The site on this target, thioredoxin from Entomospira, poses a mixed chemical problem. Hydrophobic side chains and backbone groups lie among acidic and basic residues, so a binder has to cover nonpolar surface while leaving polar groups with suitable partners. The binder here is a nanobody.

Target sequence: MVKHLTKETFQAAIDEDKLTMVDFWAEWCGPCRMLGPVLDDIAKTMSDKVSVCKVNTDLEQELAMRYNISSIPCVIYFRKGEALRASLGFKPKENFVKEIDELLGK

Starting nanobody sequence: QVQLQESGGGLVQAGGSLRLSCAASGSLSDYDRLGWYRQAPGKQRELVAVILPELTLYADSVKGRFTISRDNAKNTVYLQMDSLRPEDTAVYYCNAGDLPTADSRYWGQGTQVTVSS

Modelled complex:
Amino acid sequence: MVKHLTKETFQAAIDEDKLTMVDFWAEWCGPCRMLGPVLDDIAKTMSDKVSVCKVNTDLEQELAMRYNISSIPCVIYFRKGEALRASLGFKPKENFVKEIDELLGK
Amino acid sequence: QVQLQESGGGLVQAGGSLRLSCAASGSLSDYDRLGWYRQAPGKQRELVAVILPELTLYADSVKGRFTISRDNAKNTVYLQMDSLRPEDTAVYYCNAGDLPTADSRYWGQGTQVTVSS
């Protein structure tokens, strides 16, 4: 299940030991809306490997500024509070699956 | 694998500047995550700055004062430190992440930065 984060819930989500991917998006962003189903599928089929989260940049402008979000969609991978990797723009599921597996060391 | 060697540390007065360099023995283009960390005596190592594909991040305490950069042709990562403060005193470590794993990182031996008031 994809979690929608706010400034109040964000830190707890990224501090987990489990790999977390956070999609920074906005309603006006067409490619962001195309990415939604891809992330839903990853959340469903890879729940043992990764937590999938989203941050609406229009509602959470402080978070977007903190992470220097200048283009969306932007997916940032976190573990134990550290940003590990970023992926910019729409990409099909297989690109994210490859990134997830690489970050888990397979 | 890569070997990293930091240089450019030293003693500087508050308000001054230093430029740290991190020379790599292998190709930095193989690493997607390049960063600087620091550790003051008795404290935990903390992130200072990191370059990722499409993203550069800084610790809140150094934003606007420090700039991380990379020069792939020289196989070097830099940390430009301006407006230095005594609380910036620490050993600074360069770090390169091997692309496929979150926990696979190569560290330098560190360079001491001391900022006097």

Residues are numbered sequentially along each chain, not by an antibody scheme. All structures and outcomes here are computed, and none has been measured in an experiment.

At the start, the binder's CDR2 loop lies against target Y67, N68, I76 and the strand from A83 to L88, while CDR3 reaches the helix end at target E102 and L103. Binder D32 forms a salt bridge with target R85, binder D103 with target R79, and binder R33 and R105 with target E82. Each trial makes substitutions in the binder and is compared with the reference, the best design so far.

## Trial 1: position 53

What does P53D do to the binder's predicted affinity for the target? It lowers it. Binder P53, in CDR2, only grazes target A86, and with aspartate the complex has no reliable modelled arrangement. Since proline restricts the backbone, its value may lie in shaping the loop.

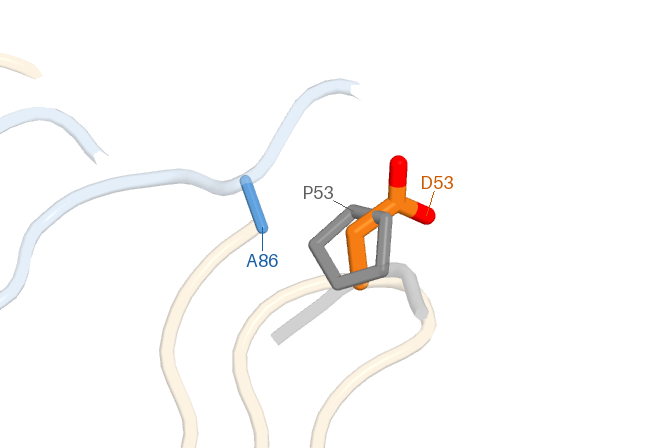
P53D beside target A86, with the old side chain gray, the new one orange and target residues blue. The close-ups each come from a single predicted structure, whose polar contacts are dashed; a bond that most other predictions lack is treated as absent in the text.

## Trial 2: positions 53 and 100

Would P53D with P100R be considered an affinity-maturing change? No, it sharply erodes predicted affinity. Binder P100, in CDR3, rests against target E102 in the reference, but the variant cannot be placed with confidence. The drop exceeds that of P53D alone, suggesting that arginine adds harm in this setting despite the nearby glutamate.

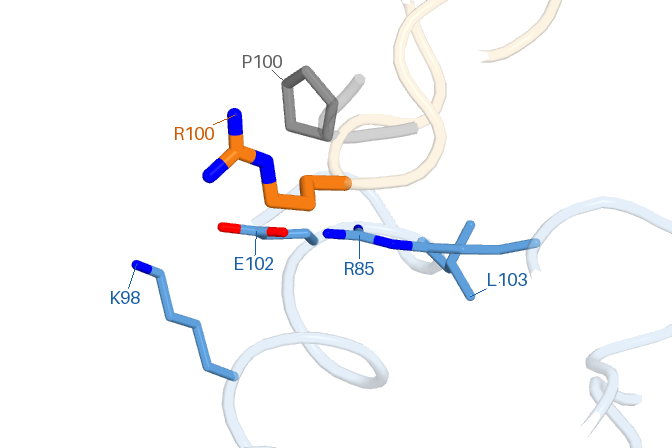
P100R, overlaid on the earlier pose, with target R85, K98, E102 and L103.

## Trial 3: positions 57 and 100

Is the variant with L57E and P100H worth pursuing for binding? No, it is predicted to bind far worse. Binder L57, in CDR2, lies against target Y67 and binder P100 against target E102, and no dependable pose replaces these contacts. Burying a carboxylate against an aromatic ring could be costly, though the histidine may share the blame.

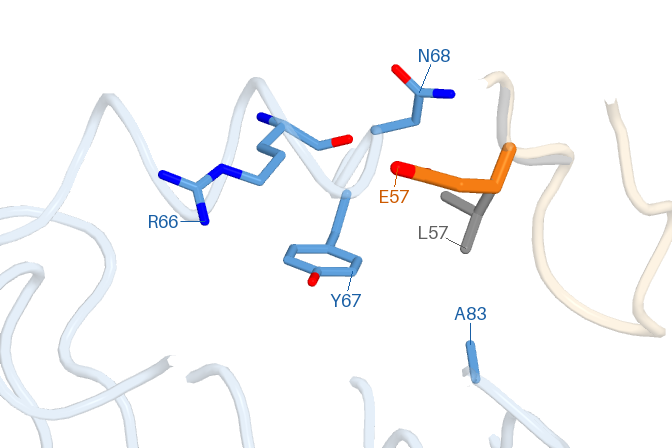
L57E, overlaid on the earlier pose, with target R66, Y67, N68 and A83.

## Trial 4: positions 100 and 101

Is binding to the target enhanced by P100A with T101I? No, predicted binding is greatly diminished. In the reference, these neighboring CDR3 residues contact target E102 and G105, respectively. The variant's placement is uncertain, so the contacts cannot show whether the lost proline or the added bulk matters more.

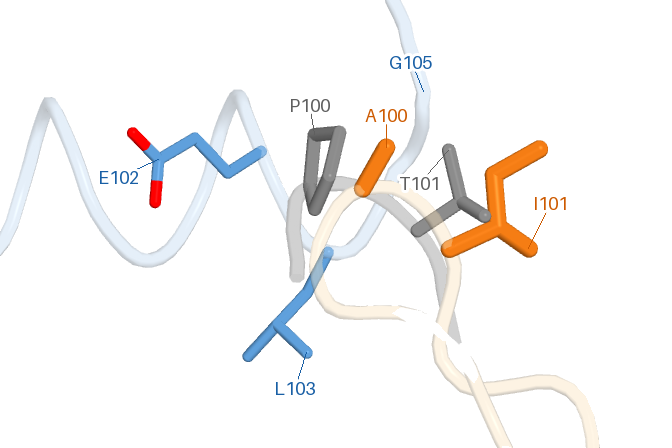
P100A and T101I with target E102, L103 and G105.

## Trial 5: positions 99 and 100

What do L99S and P100R together do to predicted affinity? They raise it, and this variant becomes the reference. Binder L99 only brushes target R85 and E102, and S99 is similarly light against target L84, R85 and L103. Position 100 trades packing on target E102 for a backbone-to-backbone hydrogen bond with target L103.

The pose also shifts. Binder R33 gives up its salt bridge with target E82 and moves its hydrogen bond from the backbone of target A83 to that of L84. Binder Y37 switches its hydrogen bond from target E82 to the A83 backbone, and binder D60 now meets target R66. Since P100R appears harmful in trial 2, the smaller serine may let the loop accommodate it, but neither substitution is tested alone.

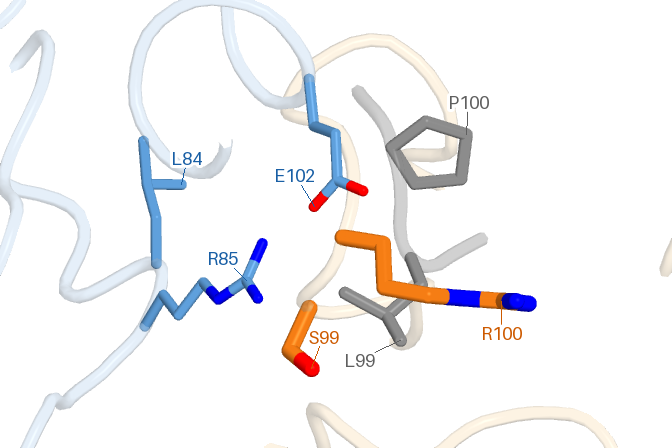
L99S and P100R with target L84, R85 and E102.

## Trial 6: position 53

Would P53D be considered an affinity-maturing change in the new reference? No, it erodes predicted affinity. Neither proline nor aspartate keeps steady contact with the target. Nearby, binder L52 gains contact with target A83, but binder E54 leaves target L88 and binder L55 leaves target A86. This fits the idea that proline positions its CDR2 neighbors.

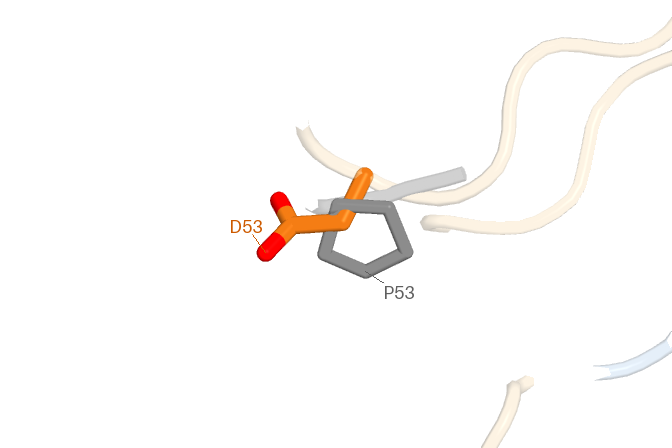
P53D, with no target residue close enough to be drawn.

## Trial 7: positions 53 and 57

Is the variant with P53D and L57I worth pursuing for binding? No, it is expected to bind far worse. Binder P53 has no steady partner, whereas L57 now nestles against target Y67 and I76. The variant yields no trustworthy pose and falls further than P53D alone, hinting that isoleucine's branch near the backbone fits poorly despite its similar hydrophobicity.

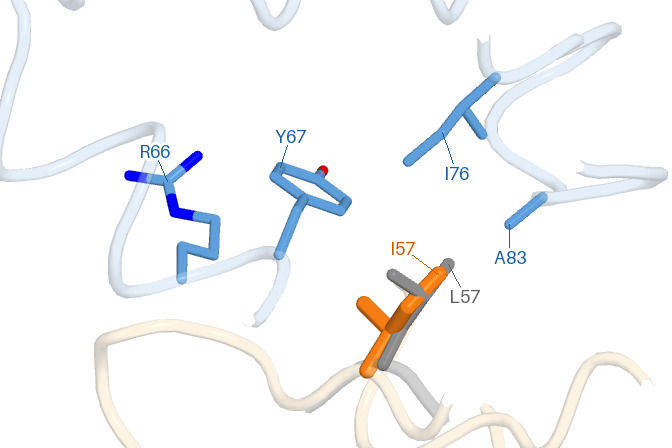
L57I with target R66, Y67, I76 and A83.

## Trial 8: positions 102 and 103

Is binding enhanced by A102P with D103S? No, predicted binding is diminished. In CDR3, binder A102 shares a backbone hydrogen bond with target L103, whereas P102 rests on target L104 and G105. Binder position 103 has no steady contact before or after.

Binder R100 also loses its bond to target L103, and binder R33 its bond to target L84. New contacts (binder R33 with target E82, L55 with target L88, D60 with target M65) apparently do not compensate. Proline lacks a backbone NH, which makes it the likelier cause, although it is not isolated.

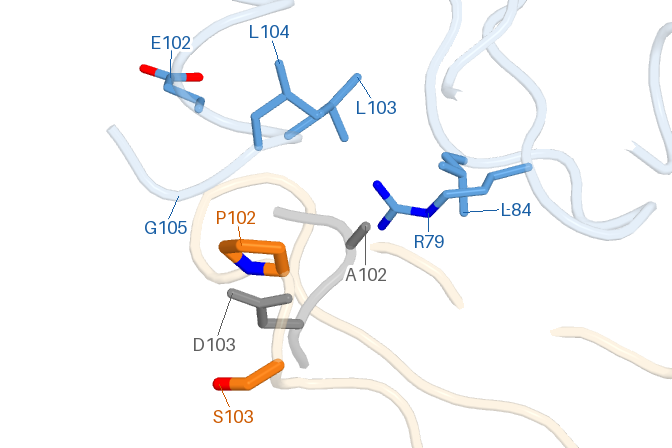
A102P and D103S with target R79, L84, E102, L103, L104 and G105.

## Trial 9: positions 52 and 57

What do L52R and L57Y do to predicted affinity? They lower it greatly. In the reference, binder L52 lies against target R85 and binder L57 against target Y67 and I76, while the variant has no convincing placement. Arginine would bring positive charge beside target R85, and tyrosine could crowd the leucine's space. Either might be responsible.

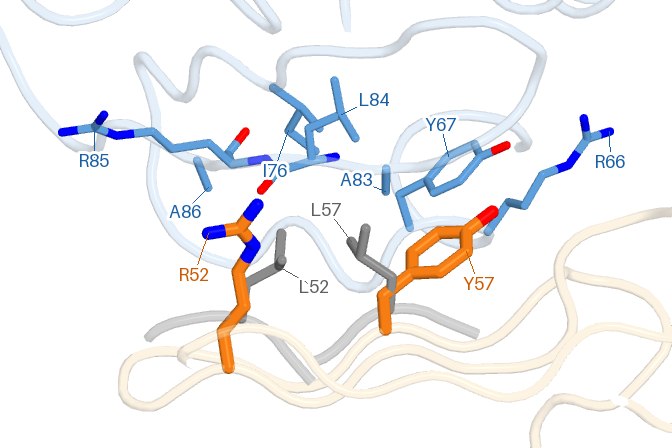
L52R and L57Y, overlaid on the earlier pose, with target R66, Y67, I76 and A83 through A86.

## Trial 10: positions 55 and 101

Would L55F with T101F be considered an affinity-maturing change? Yes, it matures predicted affinity, and the pair is carried forward. Binder L55 contacts target A86, and F55 extends across target C74, I76, A86 and L88, a largely hydrophobic patch. Binder position 101 only skims target E102 and L103 with either side chain, though binder A102 gains packing against target L103. This trial alone cannot assign the credit.

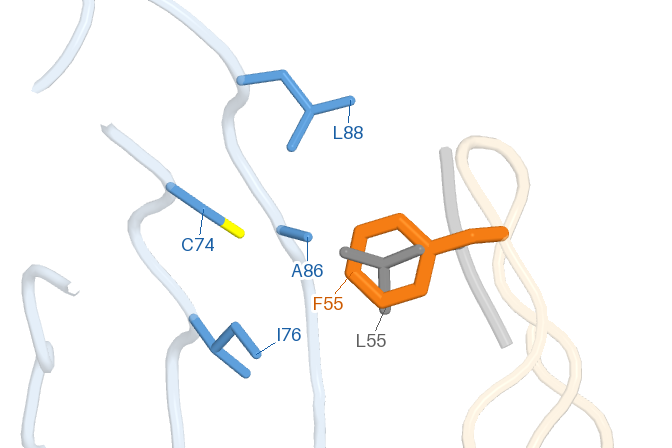
L55F with target C74, I76, A86 and L88.

## Trial 11: positions 100 and 105

Is the variant with R100S and R105K worth pursuing for binding? No, it is predicted to bind far worse. Binder R100 bonds through its backbone to target L103, and binder R105, also in CDR3, pairs with target E82 while sitting near the like-charged target K80. The variant's pose is unresolved. Lysine keeps the charge but not arginine's hydrogen-bonding geometry, and its effect cannot be separated from the serine's.

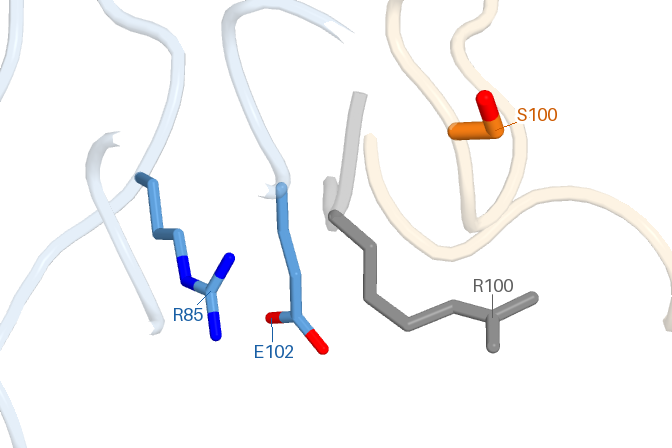
R100S, overlaid on the earlier pose, with target R85 and E102.

## Trial 12: positions 52 and 95

Is binding enhanced by L52Y with N95R? No, predicted binding is greatly diminished. Binder L52 leans on target R85, and binder N95, at the base of CDR3, hardly reaches target E82. Arginine might seem a natural partner for that glutamate, but no reliable pose emerges. Both replacements are larger, so crowding is plausible.

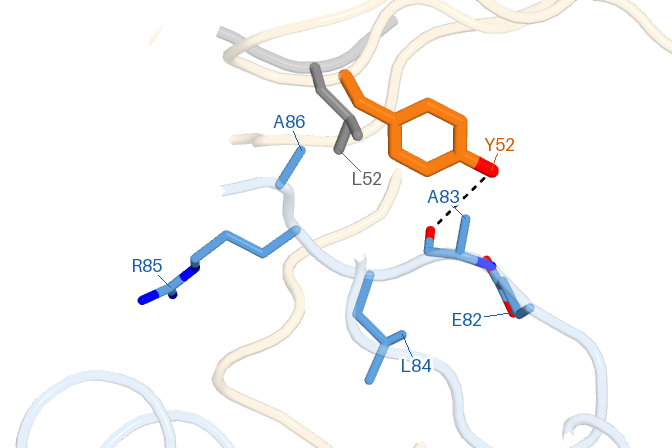
L52Y with target E82, A83, L84, R85 and A86.

## Trial 13: position 55

What does F55L do to predicted affinity? It raises it, and this variant becomes the reference. Returning to leucine gives up target C74, I76 and L88 and keeps A86, so the contacts do not explain the gain. The design now differs from that of trial 5 only by T101F, which therefore earns the credit for trial 10. Broader contact at binder position 55 is not necessarily better.

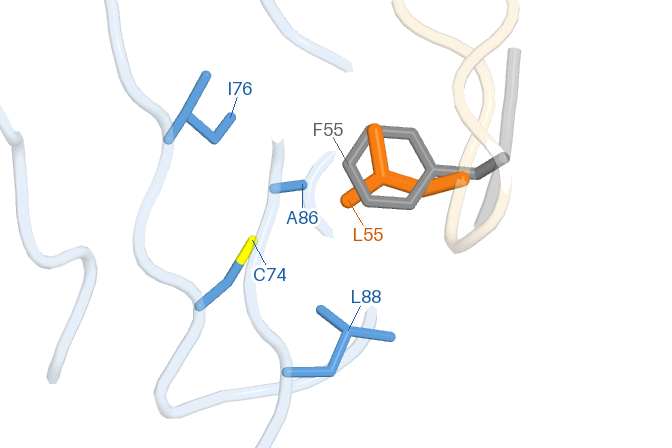
F55L with target C74, I76, A86 and L88.

## Trial 14: position 55

Would L55Q be considered an affinity-maturing change? No, it severely erodes predicted affinity. The binder's leucine rests on target A86, whereas glutamine hydrogen-bonds to the backbone of target N68. That bond probably cannot repay the lost nonpolar contact and the cost of taking an amide out of water.

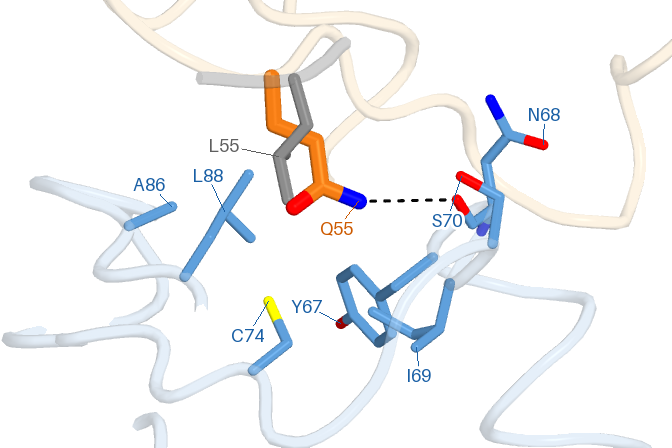
L55Q with target Y67, N68, I69, S70, C74, A86 and L88.

## Trial 15: positions 56 and 100

Is the variant with T56P and R100T worth pursuing for binding? No, it is expected to bind far worse. Binder T56 sits lightly against target Y67 and N68, while binder R100 uses its backbone to bond with target R85 and L103. The variant cannot be confidently positioned. Proline could distort CDR2, or threonine could unsettle CDR3.

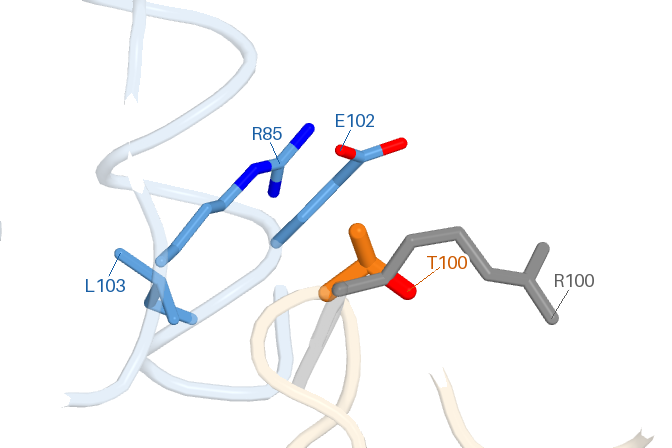
R100T, overlaid on the earlier pose, with target R85, E102 and L103.

## Trial 16: position 100

Is binding enhanced by R100Y? No, predicted binding is greatly diminished, and here the substitution acts alone. The hydrogen bonds from binder R100 to target R85 and L103 give way to an uncertain pose. Tyrosine has the same backbone groups, so those bonds do not explain the preference. Arginine's flexibility, or its charge near target E102, may help this version of the loop settle.

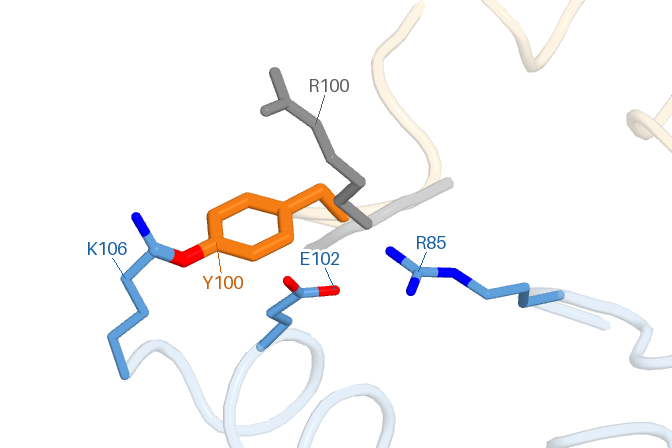
R100Y with target R85, E102 and K106.

## Trial 17: positions 55 and 100

What do L55T and R100H do to predicted affinity? They lower it steeply. With no credible pose, neither binder L55's contact with target A86 nor binder R100's bonds to target R85 and L103 has a clear replacement. Threonine is shorter and more polar than leucine, and histidine is stiffer than arginine and mostly uncharged, so both could contribute.

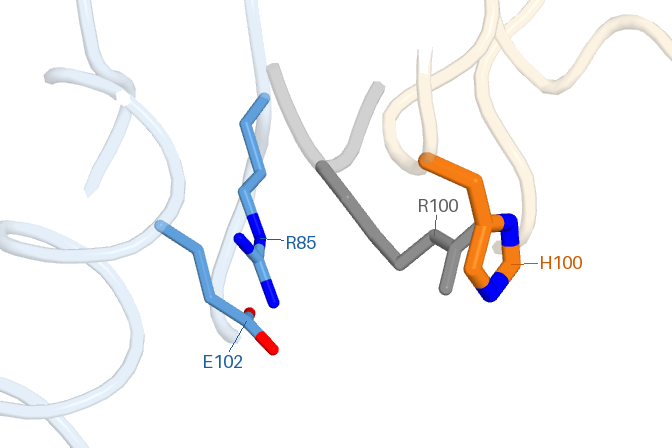
R100H, overlaid on the earlier pose, with target R85 and E102.

## Trial 18: positions 52 and 101

Would L52F with F101E be considered an affinity-maturing change? No, it heavily erodes predicted affinity. Binder position 52 widens its contact from target R85 to the stretch from A83 to A86. Binder F101 grazes target E102 and L103, while E101 grazes only E102.

Elsewhere, binder L55 gains target L88, binder S99 gains target R85, and binder R105 no longer sits near the like-charged target R79. These changes look helpful and do not explain the drop. Removing the beneficial phenylalanine and placing an acid beside target E102 is a plausible cause, but F52 cannot be cleared.

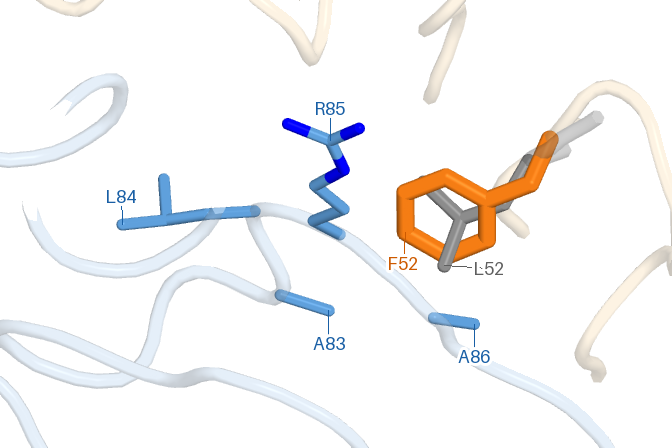
L52F with target A83, L84, R85 and A86.

## Trial 19: position 55

Is the L55Y variant worth pursuing for binding? No, it is predicted to bind far worse. The binder's tyrosine leaves target A86, lies against target N68 and I69, and hydrogen-bonds to the N68 backbone. Glutamine finds the same backbone and also fares much worse, whereas phenylalanine stays on the hydrophobic patch at a smaller cost. A polar tip seems to draw this side chain away from its favored place.

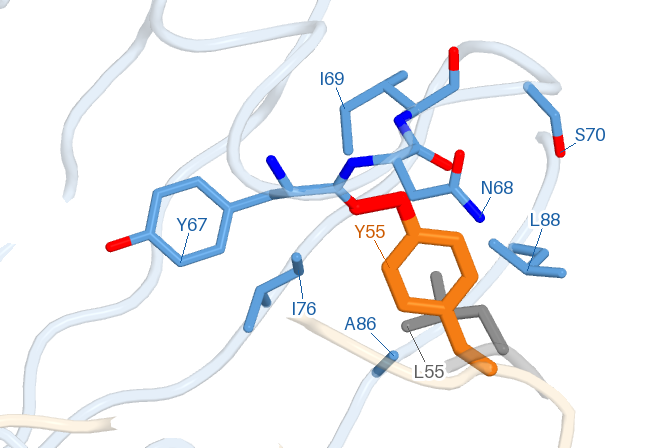
L55Y with target Y67, N68, I69, S70, I76, A86 and L88.

## The best design and what the target favors

The best design is the reference from trial 13, which carries L99S, P100R and T101F. It is predicted to bind far better than the start, with a confidently modelled interface.

Final nanobody sequence: QVQLQESGGGLVQAGGSLRLSCAASGSLSDYDRLGWYRQAPGKQRELVAVILPELTLYADSVKGRFTISRDNAKNTVYLQMDSLRPEDTAVYYCNAGDSRFADSRYWGQGTQVTVSS

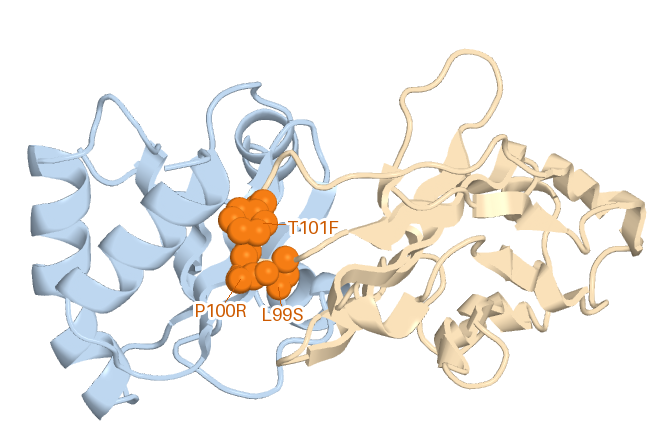
The final complex, with the target pale blue, the binder pale orange and the side chains that differ from the start as orange spheres.

In CDR2, the predictions favor leucine at binder position 55, against target A86, with P53 apparently shaping the loop. They also favor keeping binder L52 against target R85 and L57 against target Y67 and I76, although those positions are changed only in pairs.

In CDR3, they favor S99 together with R100, phenylalanine at 101 and the original A102, an arrangement in which the backbones of binder R100 and A102 bond to target L103. Binder R33 and Y37 hydrogen-bond to the backbone of target L84 and A83, and binder D103 and R105 form salt bridges with target R79 and E82. These contacts support the final model, though none is tested alone.

The predictions argue against aspartate at binder position 53, polar or aromatic side chains at 55, and replacing R100 once S99 is present. Paired trials also caution against extra bulk at 52 or 57, an acid at 57 or 101, and proline at 56 or 102. Overall, they favor modest nonpolar side chains in CDR2 and backbone pairing in CDR3 over simply touching more of the target.